# Designing a minibinder against a bulb-type lectin domain-containing protein from Neopterygii

Target sequence: MSVNFLSKDQELRKGDYLMSNNKQWKAIFQNDGNFVIYGWKPVWASDTYGTDVFRLVMQEDCNLVLYNKDEQARWHTNTHVNGDFRSRLQLTDDGKLLVYKAGEELWSSANSKGIKH

Starting binder: QSEPLRIQLEFMLENPELLKIFAEYLELREAGKDTSELEQQPQQAPGGFPNPAEIFEAARQNPEIVAAARRLR

This is the structural model for those sequences.
């Protein structure tokens, strides 16, 4: 099923994607390990190709993290907060990935590539 | 052939709104008109991602995509 968001503790595996509501944007966790937003052209990437990443997790602490199979973080948005919040990763109709904390935007792909480890 | 270009072309073929952009490109090109506005470079696609000109050229060489675009016109 293709939806435009991940709720807290949901994840993408390689080959999984989010699709914007207007269907003009696809954010895909690629088999090569990269996480890329495609529109009429590619517009953003996490730049994690060739790494051992295994799953992309929208965590309840509001951090979005690419983990390998050994639970080692290889990339994240650095959006951890103390507390239990309804976090969400959303792919918008203008081709952005946004990380939310209970409706508050914490991070945008428009001004960040994330942080690699 | 790079995975980003392959994914982009598959997405274009699956998506009528993206295919309309390519159809407009074909119409301008065949009329000998300026296509530069459609070929605008992305600002945040580093690391060897295909640019719009490369995407349009690959799509133009794909008979299935060209046929689909012509059916939209």
């Amino acid at each position: 099923m293709s939806v435009n968001f991940l709720s807290k503790d949901q994840e993408l595996r390689k080959g999984d994607y989010l699709m914007s509501n207007n269907k003009q944007w696809k954010a895909i966790f690629q088999n090569d390990g990269n996480f890329v937003i495609y529109g009429w052209k590619p517009v953003w990437a996490s730049d994690t190709y060739g790494t051992d990443v295994f799953r992309l997790v929208m965590q309840e602490d509001c951090n979005l993290v690419l983990y390998n199979k050994d639970e080692q973080a290889r990339w994240h948005t650095n959006t951890h907060v103390n507390g239990d919040f309804r976090s969400r990763l959303q792919l918008t109709d203008d081709g952005k990935l946004l990380v939310y904390k209970a409706g508050e935007e914490l991070w945008s792909s428009a001004n960040s590539k994330g942080i690699k480890h | 052939q790079s995975e980003p270009l392959r994914i982009q072309l598959e997405f274009m073929l699956e998506n009528p709104e993206l295919l309309k952009i390519f159809a407009e490109y074909l119409e301008l090109r065949e009329a000998g008109k300026d296509t530069s506005e459609l070929e605008q470079q992305p600002q945040q696609a580093p690391g060897g991602f295909p640019n719009p000109a490369e995407i349009f050229e690959a799509a133009r060489q794909n008979p299935e995509i060209v046929a689909a675009a012509r059916r939209l016109r």

Every structure and binding outcome here is a prediction from a modeled interface, not a measurement.

## Round 1: glutamate 17 to aspartate

Q: Binder Glu17, in helix 2, only grazes target Gln24. What is the predicted binding consequence of shortening it to aspartate?

A: None. Asp17 hydrogen-bonds to Gln24, but the starting design remains the incumbent, the best so far.

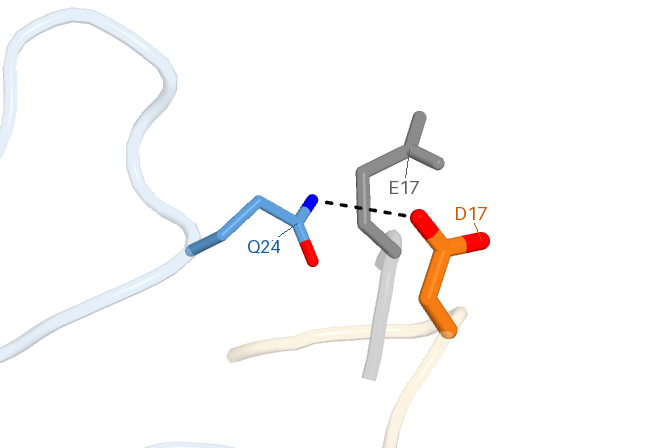
Glutamate 17 to aspartate beside target Gln24, with the old side chain gray, the new one orange and target residues blue. In every panel, a dashed line is a polar contact in that particular model; the discussion ignores those that don't recur across predictions.

## Round 2: glutamate 17 to leucine

Q: Does replacing that same glutamate with leucine raise predicted binding?

A: It doesn't; binding is about flat, and the incumbent stays. Leu17 rests against target Gln24, but neither polar nor nonpolar contact seems to matter much here.

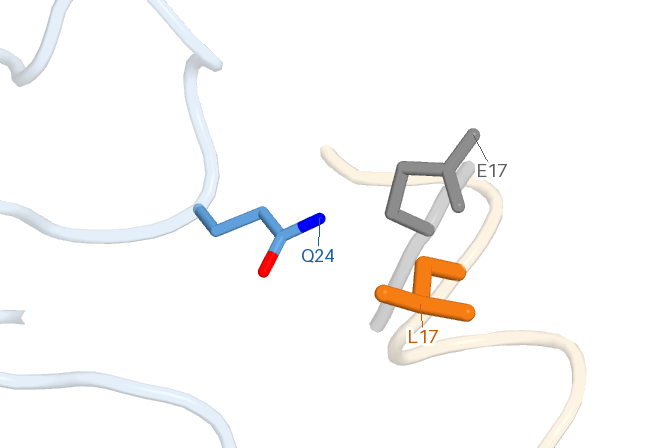
Glutamate 17 to leucine beside target Gln24.

## Round 3: leucine 26 to glutamate, glutamine 44 to phenylalanine

Q: Binder Leu26, in helix 2, has no lasting target contact, and loop residue Gln44 brushes target Val43. Does changing both compromise predicted binding?

A: It doesn't; it strengthens it, and both changes are kept. Glu26 has no steady partner, while Phe44 meets target Ala110 and binder Pro42 gains target Val43. Added nonpolar contact may help, though neither change is tested alone.

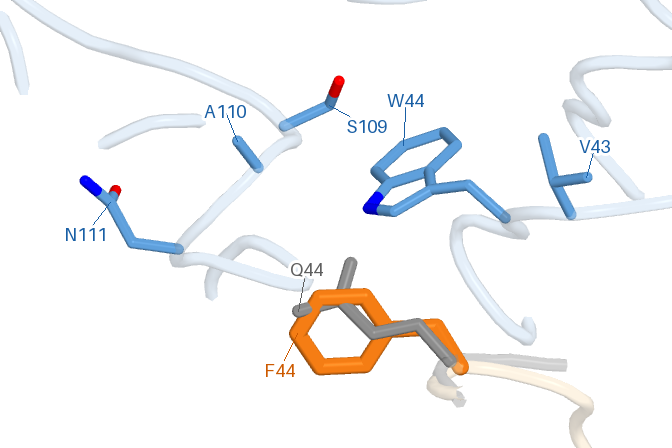
Glutamine 44 to phenylalanine near target Val43, Trp44 and Ala110.

## Round 4: glutamate 3 to arginine

Q: Binder Glu3, in helix 1, touches target Gln30 and Asn31 and hydrogen-bonds to the backbone of Asn31 and Asp32, despite sharing Asp32's charge. What happens to predicted affinity with arginine here?

A: It falls sharply, and the incumbent stays. The variant cannot be placed reliably on the target. Glutamate's backbone hydrogen bonds probably outweigh the repulsion, and arginine's side chain cannot accept such bonds.

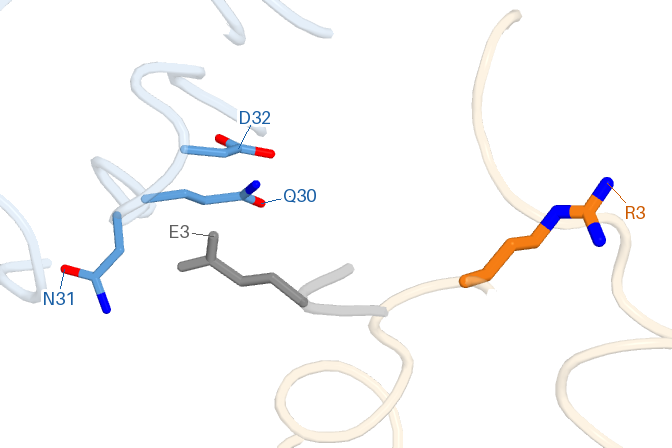
Glutamate 3 to arginine, overlaid on the earlier pose near target Gln30, Asn31 and Asp32.

## Round 5: leucine 18 to isoleucine, glutamine 40 to alanine

Q: Binder Leu18, in helix 2, lies against target Gly39 and Trp40, and loop residue Gln40 hydrogen-bonds through its backbone to target Lys41. Is this pair of changes good or bad for predicted binding?

A: Good, and both are kept. Both positions retain their contacts, and binder Pro52 gains target Lys41. A backbone bond needs no particular side chain, which may explain why alanine is tolerated, but the gain's source is unclear.

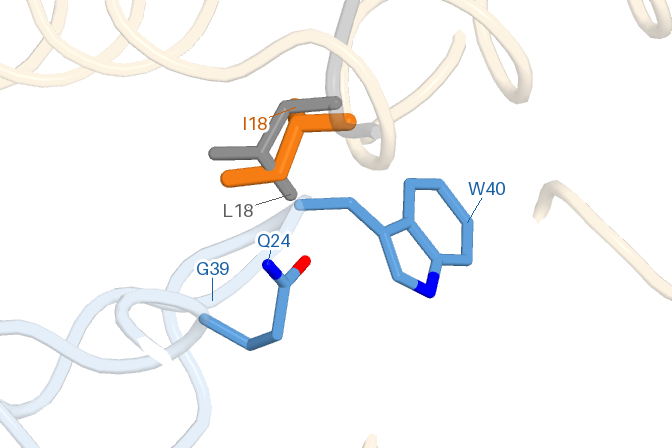
Leucine 18 to isoleucine near target Gly39 and Trp40.

## Round 6: isoleucine 18 to valine

Q: Binder Ile18 now covers target Gly39 and Trp40. What is the predicted consequence of valine for binding?

A: Decline, and a steep one, so Ile18 stays. Val18 touches the same residues, so the contacts don't explain it. Perhaps the smaller side chain fills the space less well.

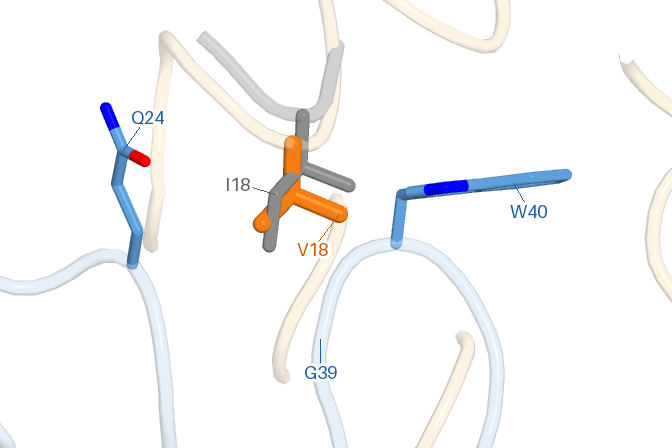
Isoleucine 18 to valine near target Gly39 and Trp40.

## Round 7: isoleucine 21 to tyrosine

Q: Binder Ile21, in helix 2, leans on target Trp40. Does tyrosine raise predicted binding?

A: It does, giving a new incumbent. Tyr21 keeps that contact, although binder Pro52 loses target Trp40 and binder Ile55 loses target Lys41. An aromatic ring may suit tryptophan's broad face better.

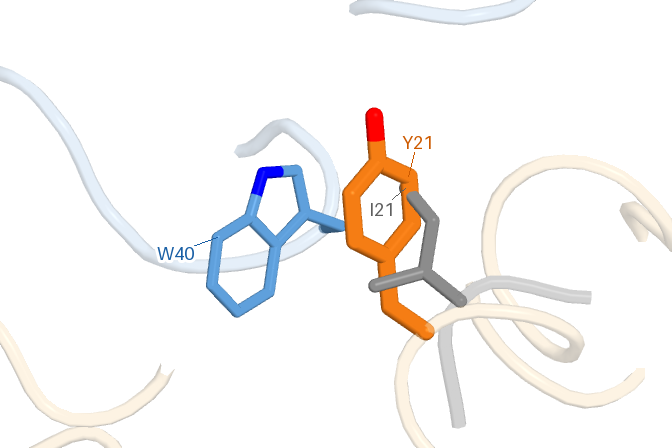
Isoleucine 21 to tyrosine beside target Trp40.

## Round 8: glutamate 14 to aspartate, phenylalanine 49 to leucine

Q: Binder Glu14, in helix 1, forms a salt bridge with target Lys26, and loop residue Phe49 touches target Val36, Tyr38 and Pro42. Does shrinking both compromise predicted binding?

A: No, it is essentially intact, and the incumbent stays. Asp14 loses the bridge and Leu49 loses Tyr38. Meanwhile binder Pro50, Pro52 and Ile55 gain target Pro42, Trp40 and Lys41 respectively, possibly compensating.

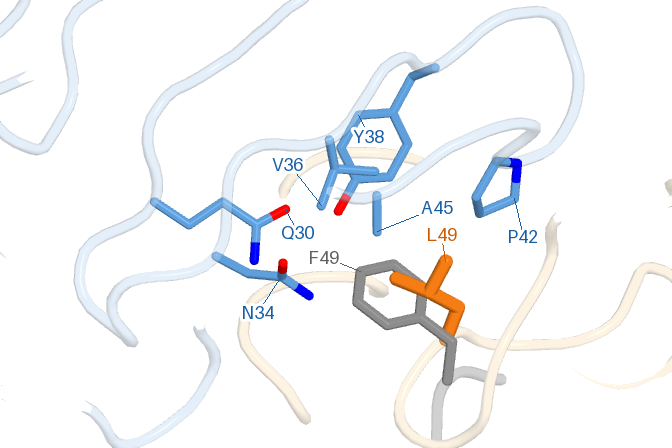
Phenylalanine 49 to leucine near target Val36, Tyr38 and Pro42.

## Round 9: isoleucine 18 to valine, proline 46 to arginine

Q: Binder Ile18 contacts target Gly39 and Trp40, and loop residue Pro46 contacts target Pro42 and Ala45. What happens to predicted affinity when both change?

A: It falls, and neither change is kept. Val18 loses Gly39, Arg46 only skims target Asp47, and binder Phe49 trades target Tyr38 for Ala45. Valine is suspect after round 6, but arginine's share is unknown.

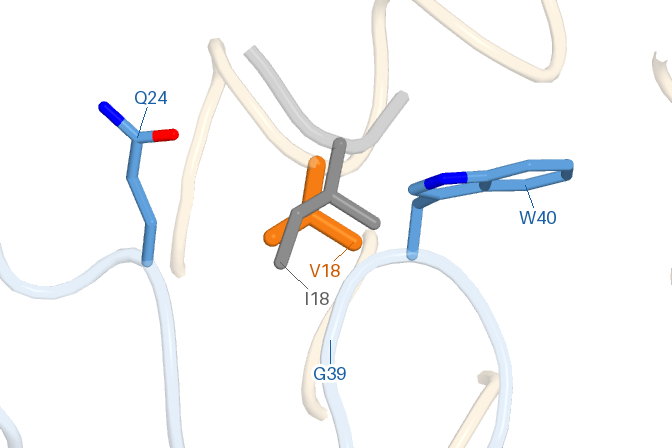
Isoleucine 18 to valine near target Gln24, Gly39 and Trp40.

## Round 10: glutamate 3 to serine, glutamate 14 to glutamine

Q: Binder Glu3 bonds to the target backbone at Asn31 and Asp32, and binder Glu14 pairs with target Lys26. Is neutralizing both good or bad for predicted binding?

A: Very bad, and the incumbent stays. No dependable bound arrangement emerges. Rounds 4 and 8 suggest that losing Glu3 matters more, but this pair cannot establish that.

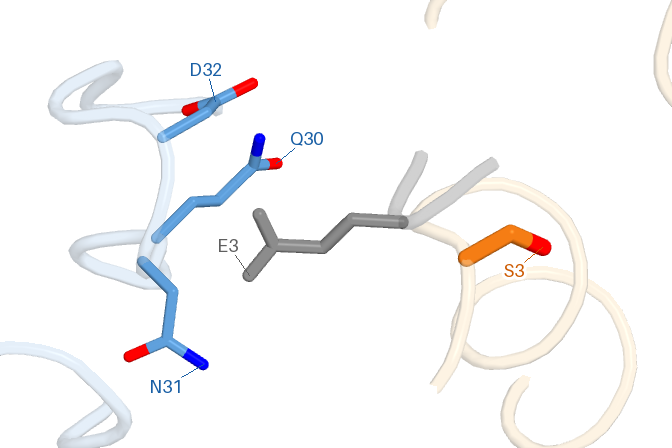
Glutamate 3 to serine, overlaid on the earlier pose near target Gln30, Asn31 and Asp32.

## Round 11: proline 46 to tyrosine

Q: Binder Pro46 sits against target Pro42 and Ala45. What verdict describes the predicted effect of tyrosine on binding?

A: Decline, so proline stays. Tyr46 instead reaches target Asp47 and Lys113, hydrogen-bonding to the lysine. Neighboring contacts shuffle, and binder Ile18 loses target Gly39. Proline's compact, rigid ring may seat this loop better.

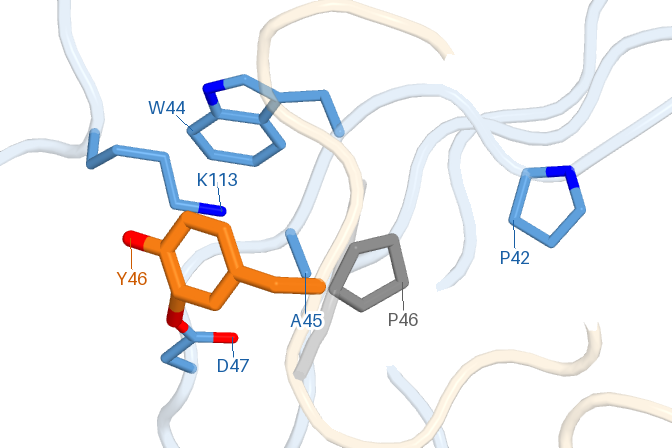
Proline 46 to tyrosine near target Pro42, Ala45, Asp47 and Lys113.

## Round 12: glutamine 8 to phenylalanine, leucine 38 to tyrosine

Q: Binder Gln8, in helix 1, touches target Tyr38 and hydrogen-bonds to Gly39's backbone. Binder Leu38, in helix 3, touches target Trp40. Do aromatics at both positions raise predicted binding?

A: They don't; they lower it greatly and are dropped. Phe8 spreads across target Tyr38, Trp40, Lys41 and Pro42 but cannot make the hydrogen bond. Binder Tyr38 keeps target Trp40, while binder Pro52 loses target Lys41. The lost bond or crowding could be responsible.

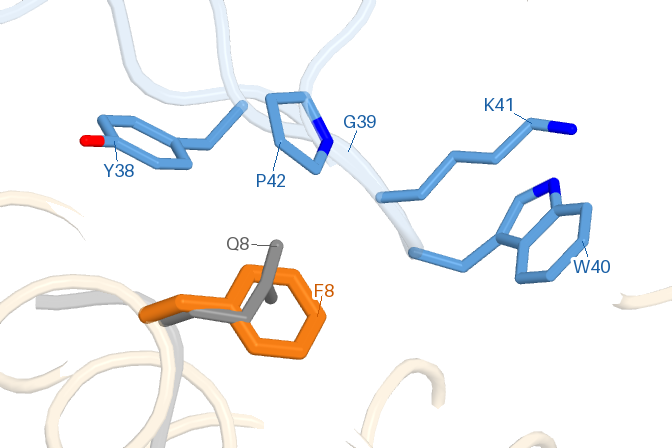
Glutamine 8 to phenylalanine near target Tyr38, Gly39, Trp40, Lys41 and Pro42.

## Round 13: isoleucine 7 to glutamine

Q: Binder Ile7, in helix 1, nestles against target Ile28, Gln30 and Tyr38. Does glutamine compromise predicted binding?

A: Yes, severely, so Ile7 stays. Gln7 retains only Tyr38, and binder Glu3 loses its backbone hydrogen bonds, despite new contacts elsewhere. This largely nonpolar patch probably needs a hydrophobic partner to seat the helix.

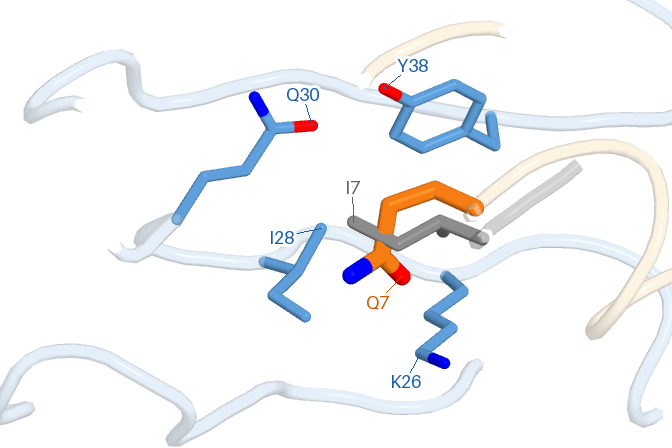
Isoleucine 7 to glutamine near target Ile28, Gln30 and Tyr38.

## Round 14: isoleucine 7 to histidine, glutamine 8 to arginine

Q: Binder Ile7 covers that same patch, while binder Gln8 touches target Tyr38 and bonds to Gly39. What happens to predicted affinity when both change?

A: It falls steeply, and the incumbent stays. The binder's placement becomes uncertain. A polar residue at position 7 may again fit poorly, though arginine could also contribute.

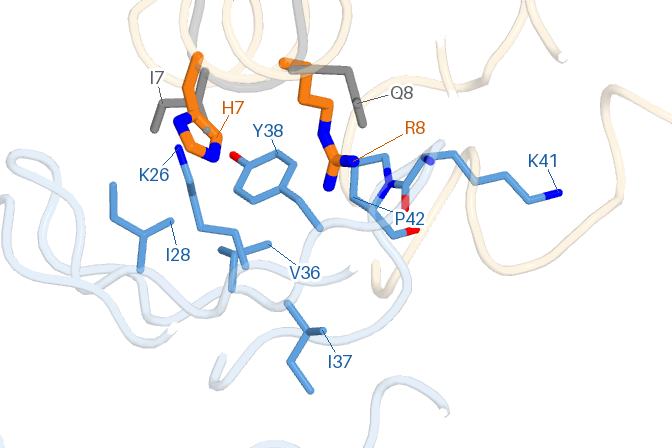
Isoleucine 7 to histidine and glutamine 8 to arginine, overlaid on the earlier pose near target Ile28, Tyr38 and Lys41.

## Round 15: phenylalanine 49 to proline

Q: Binder Phe49 touches target Val36, Tyr38 and Pro42. Is proline good or bad for predicted binding?

A: Good, and it is kept. Pro49 gives up Tyr38, and binder Pro42 loses target Lys41. Binder Phe44 moves from target Ala110 and Asn111 onto target Pro42, Val43 and Ala45. Proline may reshape the loop so that Phe44 fits better.

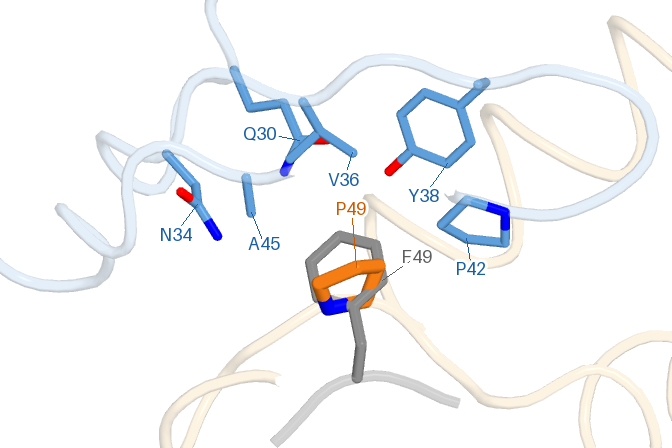
Phenylalanine 49 to proline near target Val36, Tyr38 and Pro42.

## Round 16: proline 4 to leucine, leucine 38 to isoleucine

Q: Binder Pro4, in helix 1, lightly touches target Gln30, Asp32 and Tyr38, and binder Leu38 meets target Trp40. What is the predicted binding consequence of changing both?

A: Decline, a large one, and neither change is kept. The model finds no trustworthy placement, leaving no contacts to explain the loss or divide the blame.

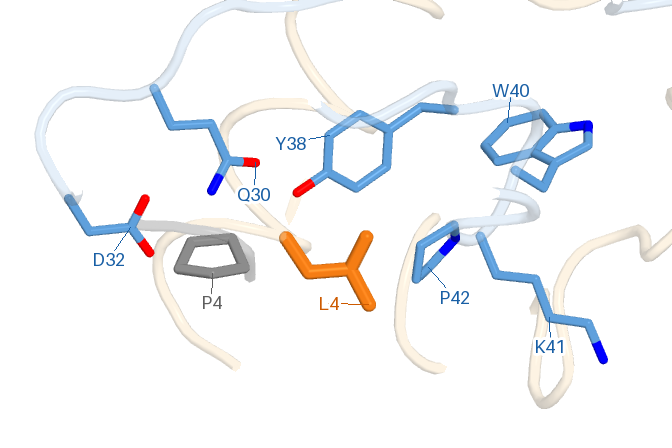
Proline 4 to leucine near target Gln30, Asp32 and Tyr38.

## What this target wants

The best design comes from round 15 and carries Ile18, Tyr21, Glu26, Ala40, Phe44 and Pro49. It has a confidently modeled interface and far better predicted binding than the start.

Final binder: QSEPLRIQLEFMLENPEILKYFAEYEELREAGKDTSELEAQPQFAPGGPPNPAEIFEAARQNPEIVAAARRLR

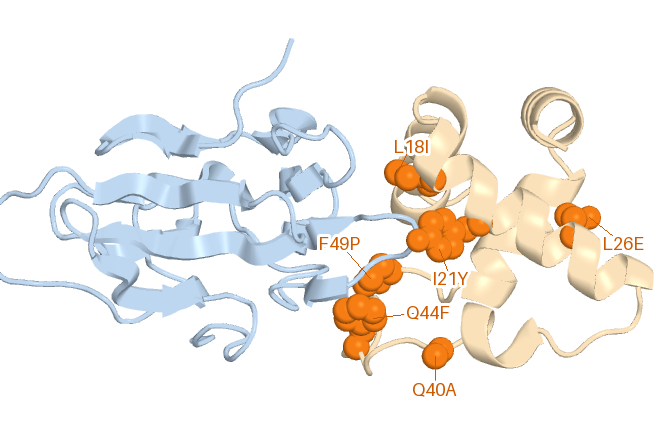
The final complex, with the target pale blue, the binder pale orange and side chains that differ from the start as orange spheres.

In helix 1, the predictions favor Glu3 bonding to the target backbone at Asn31 and Asp32, and hydrophobic Ile7 against target Ile28 and Tyr38. Binder Gln8 bonds to target Gly39, though it is never changed alone. Binder Phe11, never varied, spans target Met19, Gln24 to Lys26, Tyr38 and Gly39.

Around target Trp40, they favor a nonpolar collar of binder Ile18, aromatic Tyr21, Leu38 and the untested Phe56. Along target Pro42 to Ala45, they favor a loop carrying Phe44, with prolines at binder positions 46 and 49. Binder position 17 appears tolerant.

They argue against reversing the charge of binder Glu3, making position 7 polar, shrinking position 18 to valine, or putting tyrosine at 46. An extra hydrogen bond or a wider spread of contacts does not by itself improve predicted binding.